The target is a HEPN AbiU2-like domain-containing protein from Bacteria candidate phyla.

Target sequence: MYYETINIIWKANSFEASVSLCILEKYVNRTIIQWNRIQESKELLPGPGPGVDQTLMEYLFSDIHFYFICYDKAQNLLENLAKADGDPKLDNLWQTFKPKFKPFNDARNHLEHIETRITKKYLMDFGNLEDDTFTFGGERFDISVSGLKILTDAYEQVVDIFKARGPNLGRS

Starting minibinder: MTKEEFNKLIDEAVSIALNQDLSNVEYIKEIVNKIIEGLVELGFWGEITEKQFFVIAVLKLKVYDEDEALETLEELYKEFKKNQ

Every structure and binding effect described here is a computer prediction, not a measurement.

Q: What do the binder substitutions K51W, E66F and Y77M together do to predicted affinity?

A: They lower it sharply, leaving no reliable bound model. Originally, K51 in helix 3 packs against target W10 and hydrogen-bonds to the backbone of target W10 and A12. In helix 4, E66 forms a salt bridge with target R30, and Y77 rests on target F15. The substitutions remove two charges and an aromatic ring at once, so none can be singled out.

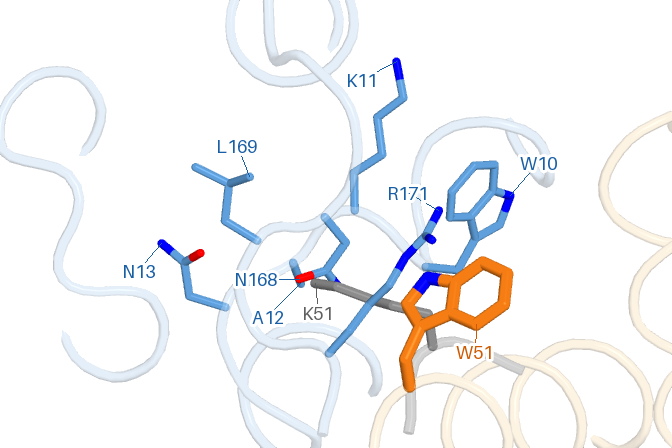
Binder K51W near target W10, A12 and L169, with the old side chain gray, the new one orange and target residues blue. Dashes in these pictures mark polar contacts in a single prediction; the description keeps to bonds found in a majority of the models.

Q: Does predicted binding survive A57S intact?

A: Yes, essentially intact, and the starting design remains the baseline. Alanine and serine at this helix 3 position both only graze target F15, so the added hydroxyl probably has little to disturb.

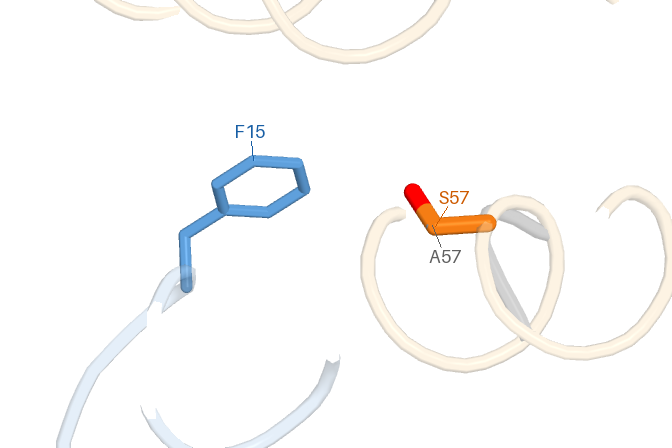
Binder A57S beside target F15.

Q: Is the V58F variant expected to hold onto the target as well as before?

A: No, far less well, with no dependable pose. V58, in helix 3, sits against target I6, I9 and C22. Phenylalanine is also hydrophobic but much larger, and it probably lacks room there.

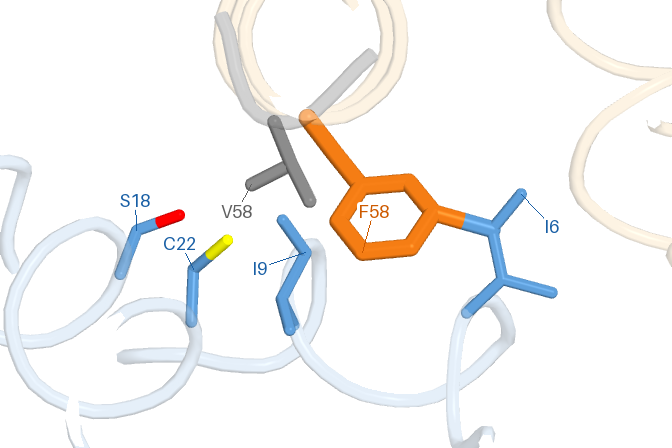
Binder V58F among target I6, I9, S18 and C22.

Q: What does Q20K do to the binder's modelled affinity?

A: It raises it, and this variant becomes the baseline. The loop glutamine packs against target E4, I6 and N7 and hydrogen-bonds to that asparagine. Lysine stays against target E4 and N7 but hydrogen-bonds to the E4 backbone instead. Its positive charge may suit the acidic neighbor, although no salt bridge appears. Elsewhere, binder L73 gains contact with target F15.

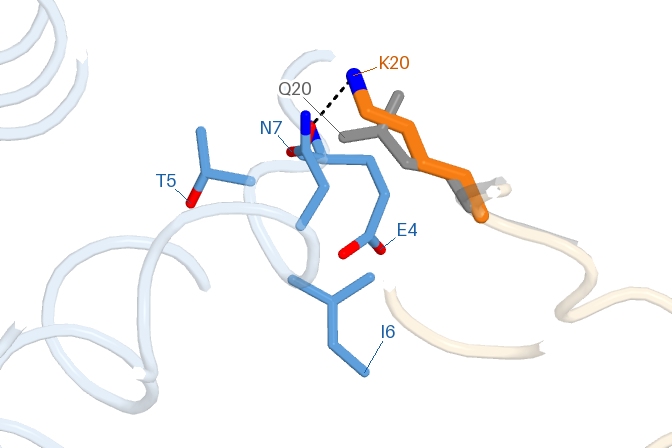
Binder Q20K near target E4, I6 and N7.

Q: Does computed binding come through K20S, K62R and L70E intact?

A: No, it weakens greatly, and no convincing complex forms. Serine gives up the reach and charge of K20. In helix 3, K62 forms salt bridges with target E4 and E25 and packs on target I6; arginine keeps the charge but changes the shape. L70E puts an acid where helix 4 meets hydrophobic target V19 and I23. Any of these could contribute.

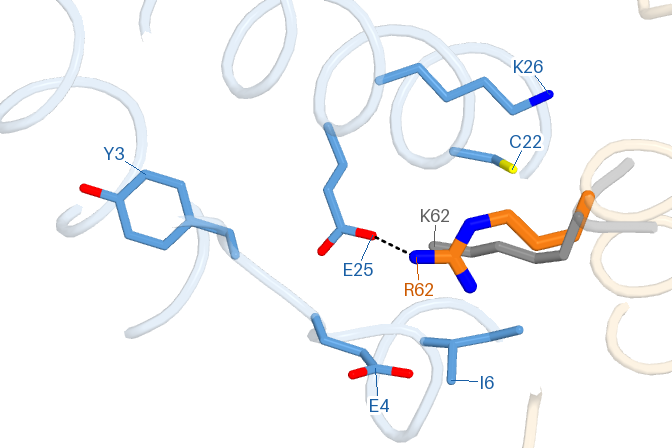
Binder K62R near target E4, I6 and E25.

Q: With A17L, L18Y and E66Y, is the binder predicted to hold on as well as before?

A: No, much less well, and its placement becomes uncertain. In helix 1, A17 packs on target I6, while L18 only brushes target N7, W10 and L169. E66 lies against target K26 and pairs with target R30. Every substitution adds bulk, so crowding is plausible, but their effects cannot be separated.

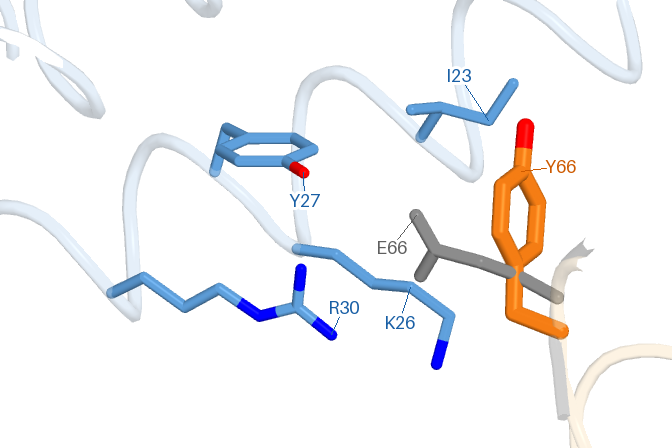
Binder E66Y near target I23, K26 and R30.

Q: What is K20E expected to do to affinity?

A: It lowers it steeply, with no trustworthy pose. The lysine that hydrogen-bonds to the backbone of target E4 becomes an acid, which cannot donate that bond and probably repels the target glutamate. Charge fits the order seen here: lysine, then neutral glutamine, then glutamate far behind.

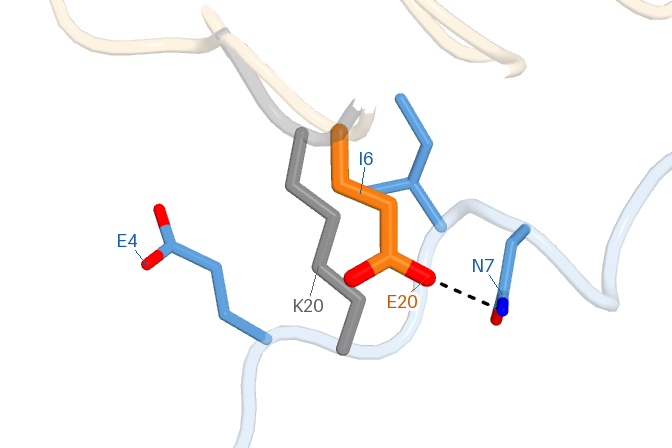
Binder K20E near target E4, I6 and N7.

Q: Does modelled binding survive E74Q intact?

A: Yes, it is about the same, so the baseline keeps E74. Both side chains make only glancing contact with target F15 from helix 4, suggesting that this charge matters little.

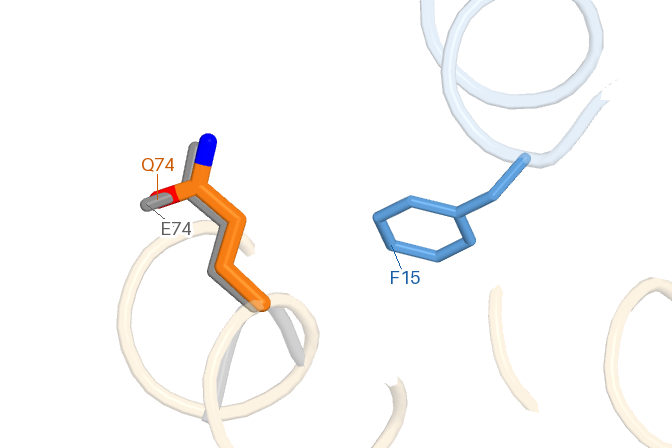
Binder E74Q beside target F15.

Q: Does the F54L variant keep its predicted hold on the target?

A: No, it holds on less well. F54, in helix 3, spreads across target W10, S14, F15 and S18. Leucine loses target S14 and keeps the rest, while binder L18 gains contact with target W10. A broad ring seems to cover this partly aromatic patch better than a smaller, branched side chain.

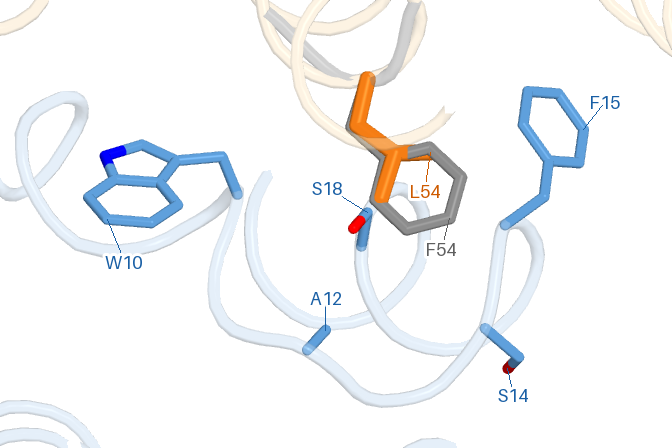
Binder F54L among target W10, S14, F15 and S18.

Q: What does E66D do to computed affinity?

A: Nothing meaningful; it holds steady and the baseline stands. The shorter aspartate loses both the packing on target K26 and the salt bridge to target R30, keeping no stable contact. That bridge therefore looks dispensable, at least while the position stays acidic.

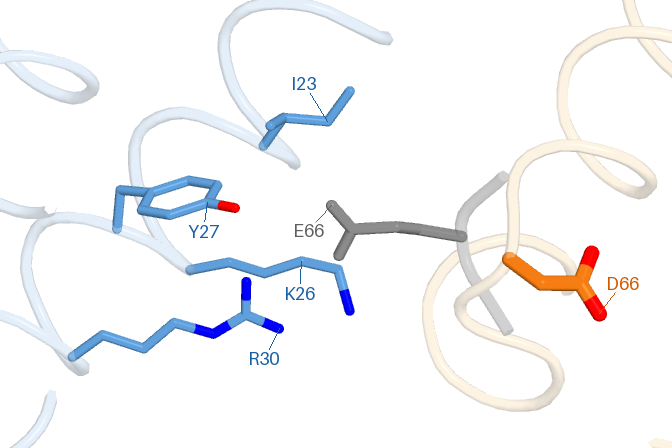
Binder E66D near target K26 and R30.

Q: Does predicted binding survive V58G, K60I and E74Q intact?

A: Yes, and it improves, so all three join Q20K in the baseline. Glycine barely reaches target I6, I9 and C22, where valine packs. Position 60, in helix 3, has no lasting target contact as lysine or isoleucine, and Q74 still skims target F15. Binder K20 gains packing on target I6, while three contacts go: binder A17 with target I6, binder V55 with target L169, and the hydrogen bond from binder K51 to target A12.

These contacts do not explain the gain. Glycine may let the helix settle differently, but although E74Q alone made little difference in an earlier round, neither V58G nor K60I is isolated.

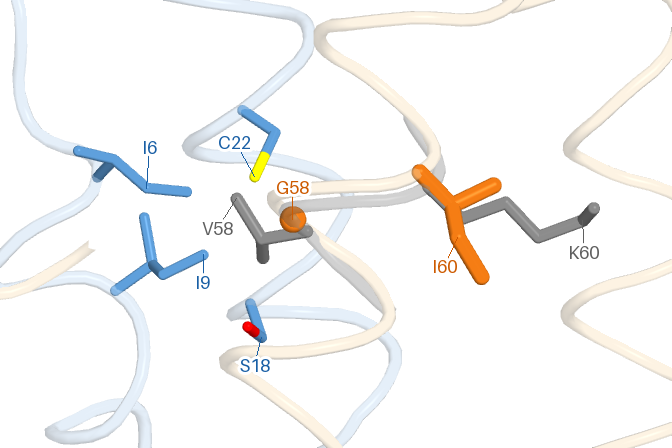
Binder V58G and K60I, with target I6, I9, S18 and C22.

Q: Is a variant with K20S, F54S and G58L expected to hold on as well as the baseline?

A: No, far less well, and it finds no credible pose. K20S removes the lysine at target E4. F54S strips away the ring covering target W10, A12, S14, F15 and S18, and G58L adds bulk facing target I6, I9 and C22. Earlier rounds make each substitution suspect, without showing which dominates.

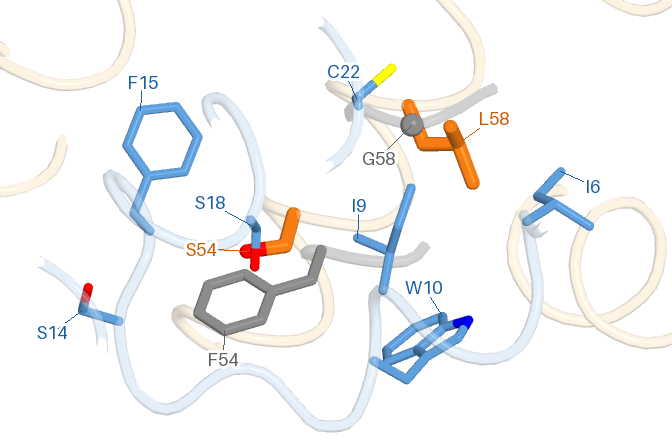
Binder F54S and G58L, with target I6, I9, W10, F15 and C22.

Q: What does L73V do to predicted affinity?

A: Very little, and the baseline is unchanged. In helix 4, valine packs on target F15, which leucine only grazes in this baseline. Meanwhile, binder K20 loses target I6, binder E66 stops packing on target K26, and binder E47 loses a backbone hydrogen bond to target R171. The gain and losses may cancel.

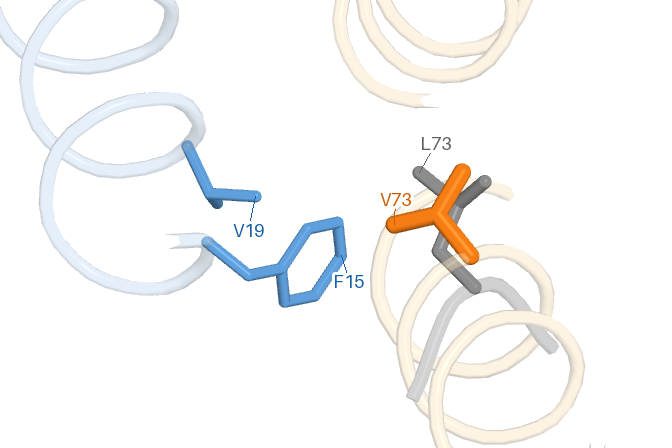
Binder L73V near target F15 and V19.

Q: Does computed binding come through E47D intact?

A: Yes, much as before, so E47 stays. This loop glutamate makes a backbone hydrogen bond to target R171, whereas aspartate has no persistent target contact. The bond apparently contributes little.

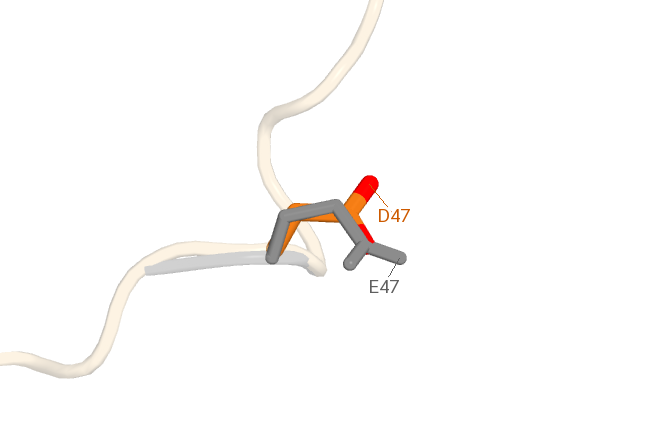
Binder E47D, with no target residue close enough to be drawn.

Q: Does the Q52K variant hold on as well as before in the model?

A: Yes, about as well, and the baseline keeps Q52. In helix 3, glutamine brushes target L169, G170 and R171, while lysine packs on L169. Binder N7 and D11 both lose their grip on target R171, perhaps because the new positive charge pushes the arginine away, yet the overall prediction hardly moves.

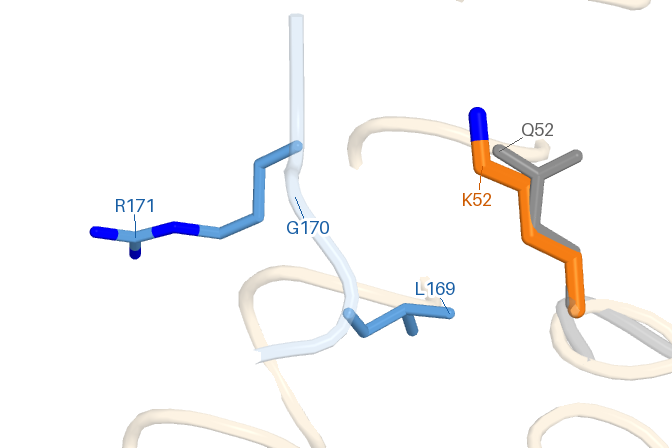
Binder Q52K near target L169, G170 and R171.

The best design carries Q20K, V58G, K60I and E74Q. It has a confidently modelled interface and is predicted to bind far better than the start.

Final minibinder: MTKEEFNKLIDEAVSIALNKDLSNVEYIKEIVNKIIEGLVELGFWGEITEKQFFVIAGLILKVYDEDEALETLQELYKEFKKNQ

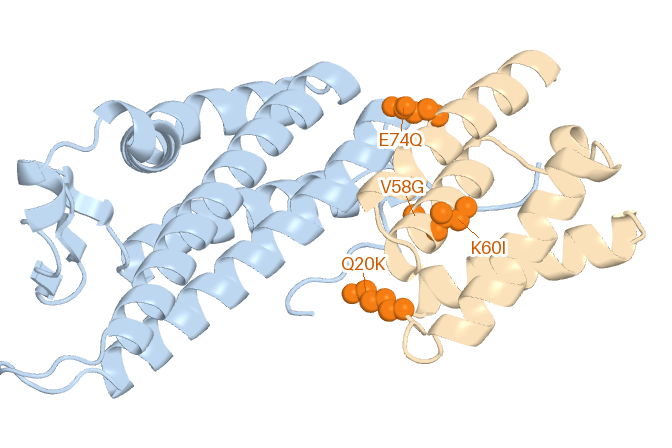
The final complex, with the target pale blue, the binder pale orange and side chains that differ from the start as orange spheres.

Against this target, the predictions favor an aromatic ring at binder position 54 over target W10 and F15, lysine at 20 beside target E4, and a small residue at 58 facing target I6, I9 and C22. They disfavor an acid at 20, a shrunken side chain at 54 and bulk at 58.

The modelled interface also rests on hydrophobic binder side chains: F53 and Y77 at target F15, V55 at target W10, L59 at target I6, L61 at target V19 and C22, and L70 at target I23. Binder K51 lies on target W10, and binder K62 pairs with target E4 and E25. None of these is tested alone, so keeping their chemistry is the cautious choice. Polar contacts with target R30 and R171 appear more expendable, and binder positions 57, 73 and 74 tolerate conservative substitutions.